# A nanobody against Bifidobacterium CTP synthase

A tryptophan on a β-strand, with an arginine two positions away on either side, marked this site on CTP synthase from Bifidobacterium. Nearby lay a stretch rich in valine and a loop containing prolines. Every structure and outcome described here was computed, and no binding measurements were involved.

Target sequence, possibly a single domain of the enzyme: MSENGGESLARAVMIEAGFEVPQLQRVFVDPRNPREWYRVDFVWAFPGGYTVVAEYDGMAKYVNPTMTGRRTIQAVVNQQSERERKLYAWGVSKIVRIGYDDVVRRQPLIDKLDDAGIPRGV

Starting nanobody: QVQLQESGGGLVQAGGSLRLSCAASGISIRLGLLAWYRQTPGKQRERIAIIDTRGRITYVDSVKGRFTISRDDAKNTMYLQMNSLIPEDTAVYYCNLYDYSGSSPDEFWGRGTQVTVSS

This is the structural model for those sequences.
Amino acid sequence: MSENGGESLARAVMIEAGFEVPQLQRVFVDPRNPREWYRVDFVWAFPGGYTVVAEYDGMAKYVNPTMTGRRTIQAVVNQQSERERKLYAWGVSKIVRIGYDDVVRRQPLIDKLDDAGIPRGV
Amino acid sequence: QVQLQESGGGLVQAGGSLRLSCAASGISIRLGLLAWYRQTPGKQRERIAIIDTRGRITYVDSVKGRFTISRDDAKNTMYLQMNSLIPEDTAVYYCNLYDYSGSSPDEFWGRGTQVTVSS
Repeated sequence: MSENGGESLARAVMIEAGFEVPQLQRVFVDPRNPREWYRVDFVWAFPGGYTVVAEYDGMAKYVNPTMTGRRTIQAVVNQQSERERKLYAWGVSKIVRIGYDDVVRRQPLIDKLDDAGIPRGV
Repeated sequence: QVQLQESGGGLVQAGGSLRLSCAASGISIRLGLLAWYRQTPGKQRERIAIIDTRGRITYVDSVKGRFTISRDDAKNTMYLQMNSLIPEDTAVYYCNLYDYSGSSPDEFWGRGTQVTVSS
């Protein structure tokens, strides 16, 4: 499943489950350096500053054997860890990682968003 | 063609107010980090207010409480409301945009508008 396809399906699960609608493709920028930034898939910003980011991450592309000669699994993990540290430093409260199985099975994604405190309508 | 056009500058007495506008054309500000800078002769430009891509606002101490930055993405315009002006606020005011819609940020500047505060 492509990253765009996974993002679209994740959004569909959120809508069908009645979760509050996230902002899409928002940008977080280092306040000291405008050239250090990340674009994230989904953001919820709540009163009081509680901010949840959710991202669809097709980790399979980073561990594909045909591409392992260019990157190590450790390098991919380190990049993701650095990304998350910066997002937390820039005001994110919680980061939800959305995988392929979460989207296909649907309930695991719903559980993750419930655990993150994303409101659902009835 | 991308353009940033400041307006609303002029001469004002100390204690007065002005509202600066920065209208963008040829580019959307929606994914932009926006700032106001000012410059007095012989000094480097100073960033005095910033409103980031998520609407978070930061001011330098010298203007905090007197100036208010805002953005109206539907009108593609940023504003600076300047209250309780003092002669030290006399400067050329510039709007600044970092645009994140592409694969790397692009920076744009307005041409500036003069603000003069008389005692």

Residues are numbered sequentially along each chain, without an antibody numbering scheme, and all mutations refer to the nanobody. Each variant was built from and compared with the working design, the best found up to that point, which at first was the starting nanobody.

## 1. R54E/G102Y

R54E/G102Y ranked far worse. In CDR2, R54 had rested on target F28 and hydrogen-bonded to the backbone of target W90, while the backbone of G102 in CDR3 had bonded to target R39. The variant could not be placed reliably on the target. Either the charge reversal or a ring in place of a flexible glycine might have been responsible.

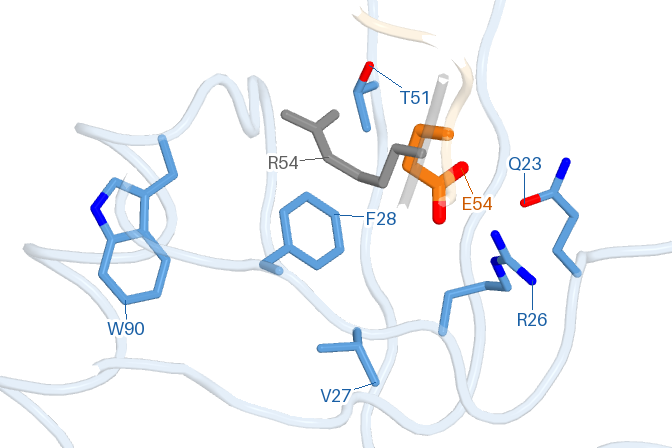
R54E laid onto the earlier pose near target R26, F28 and W90, with the old side chain gray, the new one orange and target residues blue. Here and below, any dashes link polar atoms that lie close in one sampled model; the text follows the consensus of the predictions, so the two can differ.

## 2. L33F/Y98F

The pair L33F/Y98F ranked far below the working design. L33 in CDR1 had lain against target V29, and Y98 in CDR3 against target P34 and R35. Both replacements kept a hydrophobic surface, yet no dependable pose emerged. The earlier contacts did not explain so large a loss.

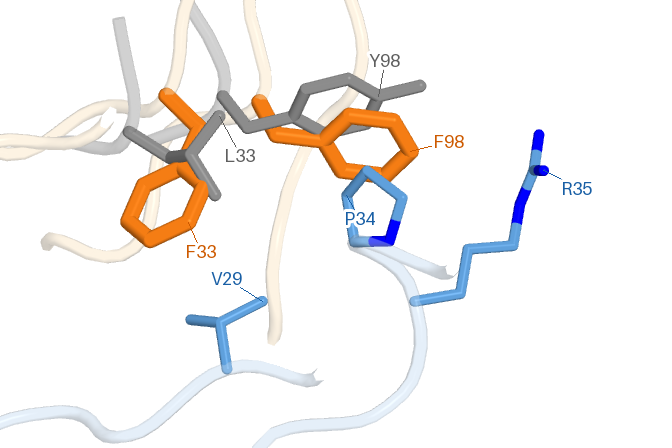
Y98F and L33F with target V29, P34 and R35.

## 3. L31Y/Y100M

With L31Y/Y100M, the nanobody ranked far worse and its position became uncertain. L31 in CDR1 had only grazed target Q25 and R26. Y100 in CDR3, however, had nestled against target V27, V29 and W37, with hydrogen bonds from its side chain to the backbone of target P34 and from its own backbone to target R39. Methionine has neither ring nor hydroxyl, which made Y100M the likelier cause.

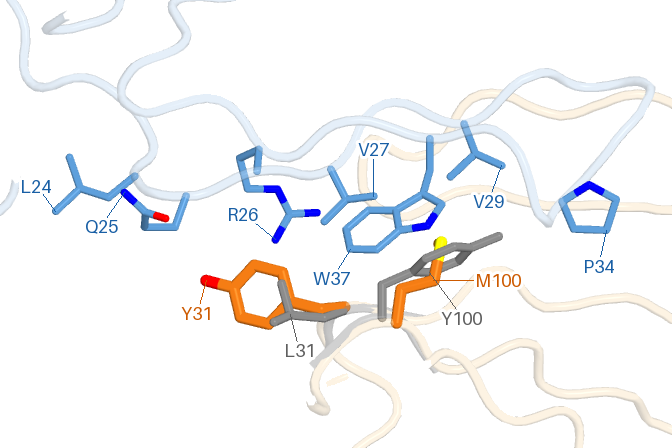
Y100M and L31Y laid onto the earlier pose near target R26, V27, V29, P34 and W37.

## 4. T53G/R54S/Y100W

T53G/R54S/Y100W ranked much worse, with no trustworthy pose. T53 in CDR2 had leaned on target V27 and formed hydrogen bonds with target R26 and V27. Glycine removed that side chain, and serine shortened the neighbor that had reached target F28. Tryptophan kept position 100 aromatic but changed its shape and hydrogen-bonding geometry. The effects could not be separated.

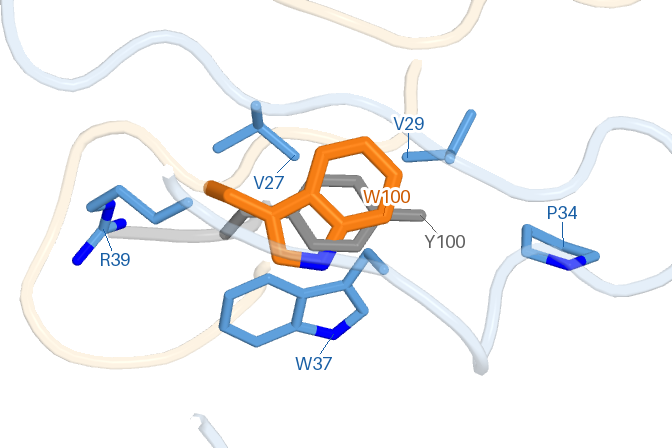
Y100W with target V27, V29, P34, W37 and R39.

## 5. R54G/S103G/S104G

The R54G/S103G/S104G variant ranked about the same, so the working design was retained. G54 gave up the contacts with target F28 and W90 and merely brushed target R26. Positions 103 and 104 in CDR3 skimmed target W37 both before and after. T53 also lost its bond to target R26 and its packing against V27, and G102 its bond to target R39. These interactions, and the arginine at 54, therefore appeared dispensable in this combination.

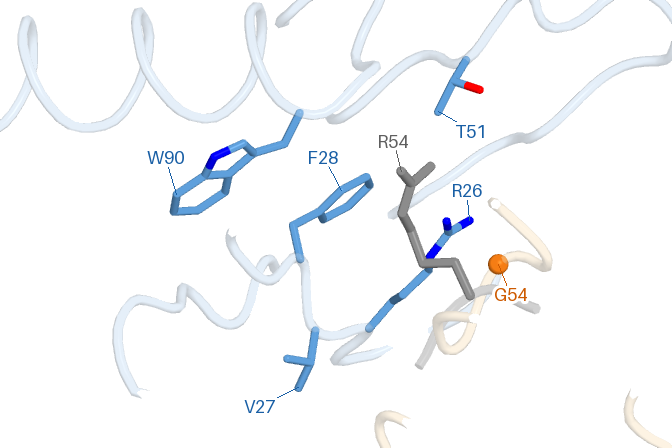
R54G with target R26, V27, F28, T51 and W90.

## 6. Y100F/G102P/S103R

Y100F/G102P/S103R ranked far worse and lacked a reliable pose. Phenylalanine kept the ring at 100 but not the hydroxyl suited to bonding with the backbone of target P34. Proline restricted the backbone at 102, and R103 added positive charge to a loop already close to target R35 and R39. Any of these could have mattered.

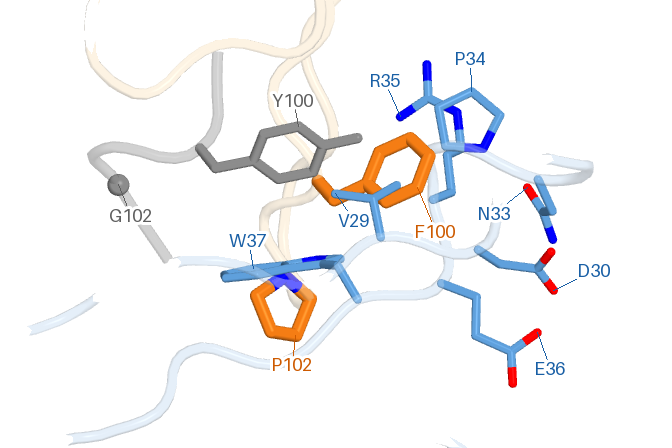
Y100F and G102P laid onto the earlier pose near target V29, P34, R35 and W37.

## 7. Y100V/P105W

Combining Y100V with P105W gave a far worse ranking and no settled placement. Valine was probably too short to span target V27, V29 and W37 as tyrosine had. P105 in CDR3 had fitted against target R35 and W37, and tryptophan there both added bulk and released proline's constraint on the loop.

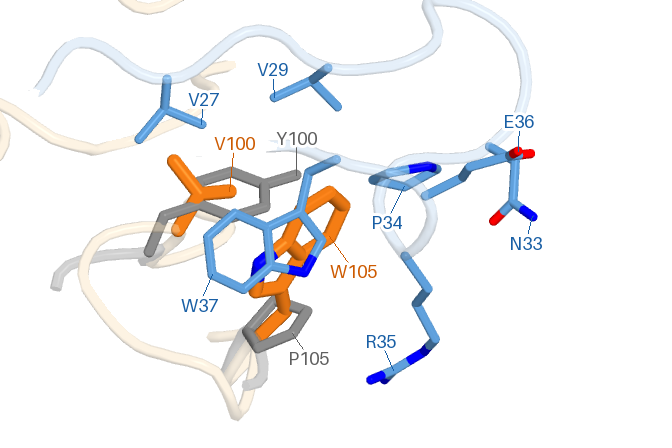
Y100V and P105W laid onto the earlier pose near target V27, V29, P34, R35 and W37.

## 8. Y100V/G102W

Y100V/G102W also ranked far worse, and its binding geometry was unresolved. Here P105 was intact, but the largest side chain replaced the glycine beside target R39. A ring at 102 evidently did not make up for the one removed at 100, and it may have distorted the loop.

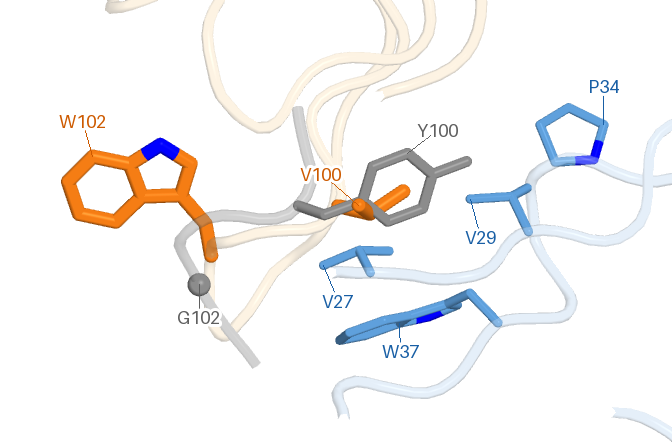
Y100V and G102W laid onto the earlier pose near target V27, V29, P34 and W37.

## 9. Y100L/P105I

The Y100L/P105I variant ranked far below the working design, without a credible pose. Both positions had touched target W37, and both remained hydrophobic. Hydrophobicity alone thus seemed insufficient, perhaps because branched chains reproduce neither tyrosine's flat face and hydroxyl nor proline's rigidity.

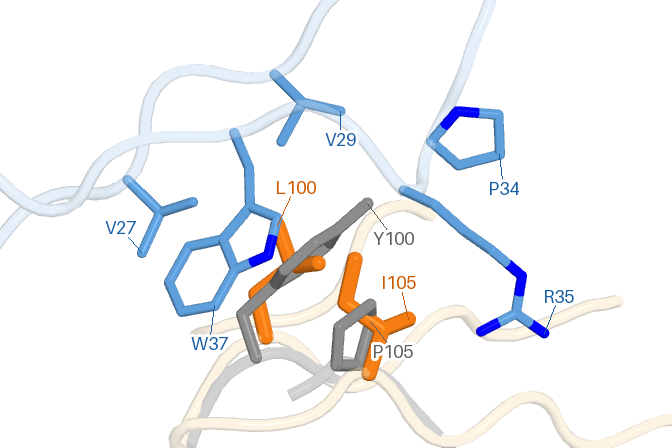
Y100L and P105I laid onto the earlier pose near target V27, V29, P34, R35 and W37.

## 10. R30S/Y100L/S103D

For R30S/Y100L/S103D the ranking was far worse. R30 in CDR1 had sat near target R26, so serine removed a possible repulsion between positive charges. Aspartate at 103, on the fringe of target W37, might in principle have complemented the nearby arginines. Yet the variant had no dependable pose, and any such benefit was plausibly outweighed by the loss of Y100.

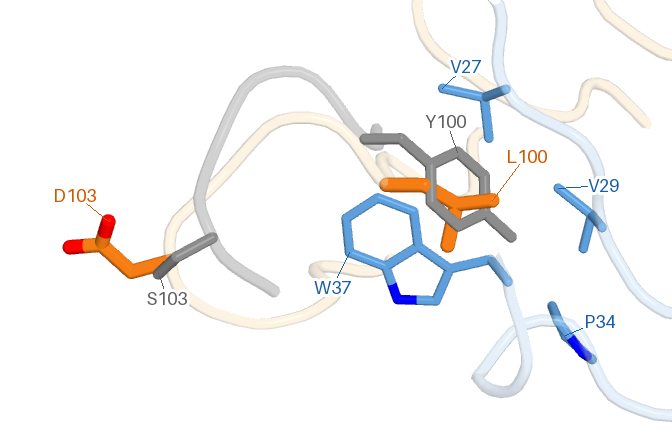
Y100L and S103D laid onto the earlier pose near target V27, V29, P34 and W37.

## 11. S101T/G102L/E107Q

S101T/G102L/E107Q ranked much worse and could not be positioned with confidence, although Y100 was preserved. In CDR3, S101 had only grazed target R39, and E107 target R35. Branched side chains at 101 and 102 may have disturbed the loop that presented the tyrosine. Neutralizing E107 may also have removed an attraction to the target's arginines.

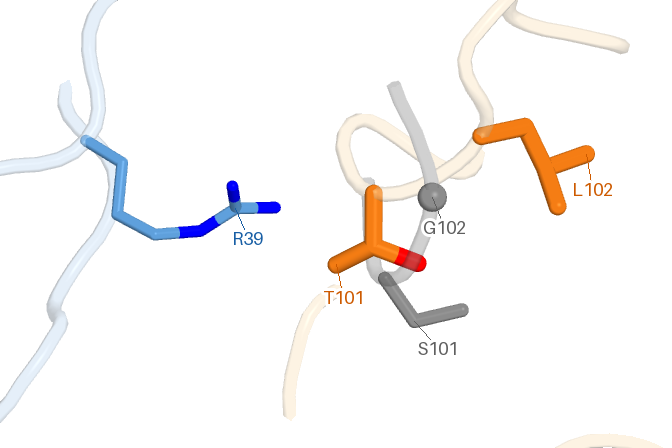
G102L and S101T laid onto the earlier pose near target R39.

## 12. R54Y/Y100G

With R54Y/Y100G, the design ranked far worse and its placement was uncertain. Glycine stripped away the whole side chain that had met target V27, V29, P34 and W37. That loss was the simplest explanation, and it obscured whether a tyrosine at 54 suited target F28.

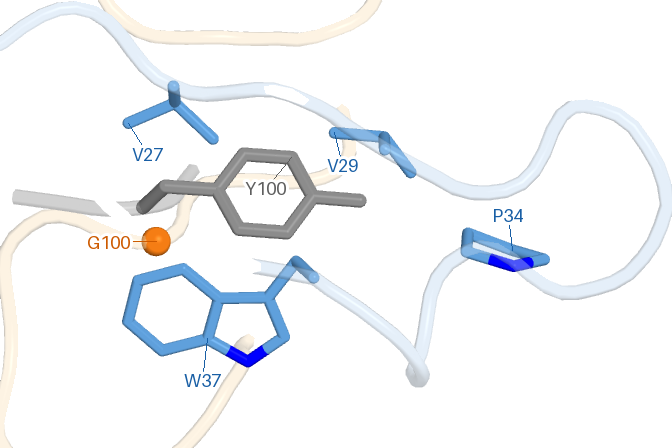
Y100G laid onto the earlier pose near target V27, V29, P34 and W37.

## 13. R56G/Y98D/Y100M

The triple mutant R56G/Y98D/Y100M ranked far worse, again without a reliable pose. R56 in CDR2 had made no consistent contact with the target. The other mutations removed the CDR3 rings that had covered target P34, R35 and W37. Aspartate offered a charge complementary to target R35, but apparently could not compensate for the missing aromatic surface.

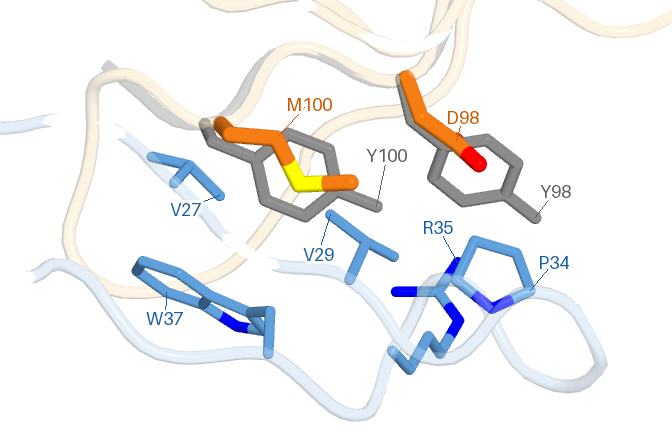
Y100M and Y98D laid onto the earlier pose near target V27, V29, P34, R35 and W37.

## 14. R30S/Y98W

R30S/Y98W ranked better and became the working design. S30 made no lasting contact, and the positive charge near target R26 was gone. W98 lay against target P34 and R35 as tyrosine had, and T53 gained a contact with target V29. A broad indole ring is well suited to a proline ring and an arginine side chain. Better packing, reduced repulsion or both could have produced the gain.

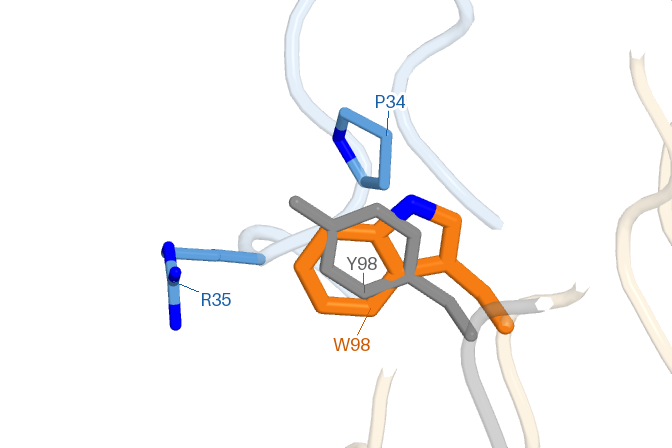
Y98W with target P34 and R35.

## 15. L33W/D52E/R54I

Adding L33W/D52E/R54I ranked better still, and these mutations were carried forward. Where leucine had met only target V29, W33 also reached target P31 and P34. I54 gave up the bond to target W90 but settled against target R26, F28 and V43, while its backbone bonded to target Q23. Position 52 in CDR2 had no consistent contact as either acid.

Elsewhere, R56 now touched target G91 and bonded to its backbone, whereas T53 lost its packing against target V27 and V29. Broader nonpolar contact at 33 and 54 was a reasonable explanation for the improvement, though no mutation was tested alone.

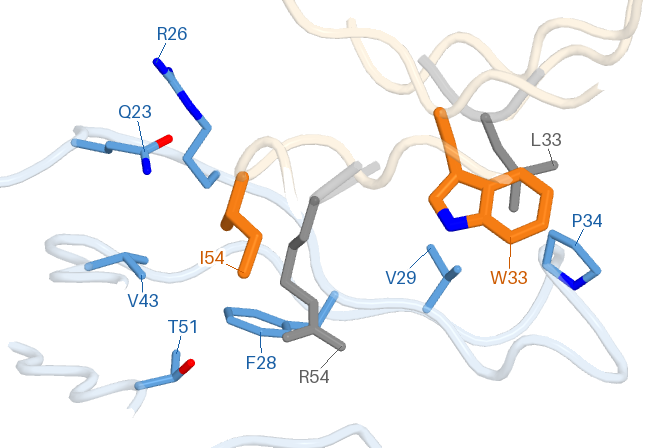
R54I and L33W with target Q23, R26, F28, V29, P34 and V43.

## 16. T53D/G102Y

T53D/G102Y ranked far worse than the new working design and had no trustworthy pose. T53 had hydrogen-bonded to the backbone of target V27, and aspartate put a charge beside that nonpolar residue. G102 by now only brushed target R39. If G102Y contributed, as it may have in variant 1, the cause was more likely crowding or loop shape than a lost contact.

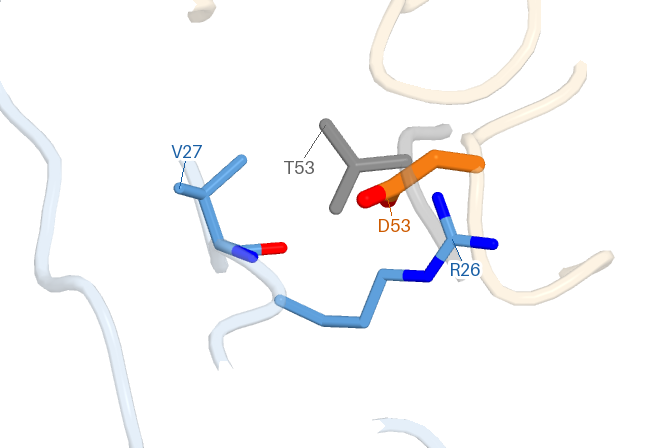
T53D with target R26 and V27.

## 17. E52I/I54F/P105M

E52I/I54F/P105M ranked far worse, and the working design stood. I52 gained a contact with target P31. F54 kept target R26, F28 and V43 and reached A45, but lost the backbone bond to Q23. M105 met target R35 and W37 as proline had. G102 regained its bond to target R39, while R56 lost its hold on target G91.

The larger ring may have displaced CDR2, or methionine may have loosened CDR3, but the contacts did not fully account for the drop. Touching more of the target did not ensure a better ranking.

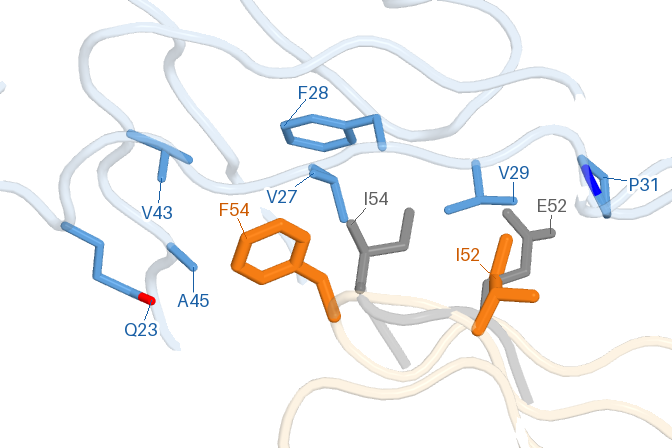
I54F and E52I, with the old binder laid onto the new pose, near target Q23, F28, P31, V43 and A45.

## The final design and what the site favored

The best design was variant 15, which carried R30S/L33W/D52E/R54I/Y98W. It ranked far better than the starting nanobody, and its predicted interface was moderately confident.

Final sequence: QVQLQESGGGLVQAGGSLRLSCAASGISISLGWLAWYRQTPGKQRERIAIIETIGRITYVDSVKGRFTISRDDAKNTMYLQMNSLIPEDTAVYYCNLWDYSGSSPDEFWGRGTQVTVSS

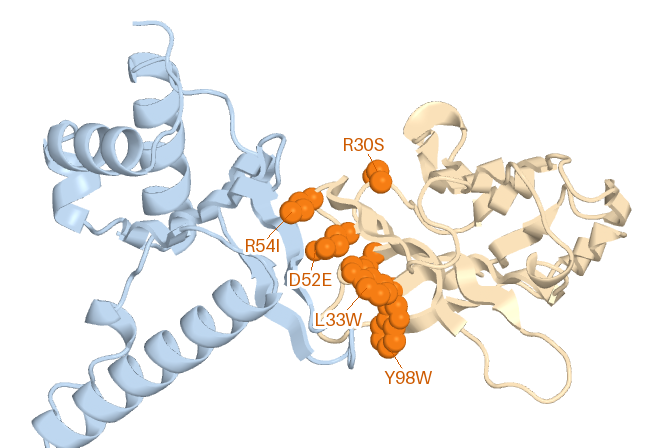
The final complex, with the target pale blue, the nanobody pale orange and side chains that differ from the start as orange spheres.

The predictions favored a tyrosine at 100, with its ring against target V27, V29 and W37 and hydrogen bonds to target P34 and R39. Every variant that replaced it ranked far worse, though each carried other mutations. Tryptophans at 33 and 98 were favored around the target's proline loop, with P105 against target R35 and W37. At 54, a branched hydrophobic side chain suited the patch formed by target R26, F28 and V43.

Polar side chains completed the modelled interface by bonding to the target's backbone: framework R47 to P31, T53 to V27, and R56 to W90 and G91. Near target R26, the best design paired L31 with a neutral serine at 30.

The predictions argued against replacing Y100, G102 or P105 and, more tentatively, against an acid at 53 or 54 or an aromatic ring at 54. Those cautions rested on combined mutations. Overall, the computed rankings favored preserving the shape of CDR3 around its tyrosine and extending nonpolar contact beside it.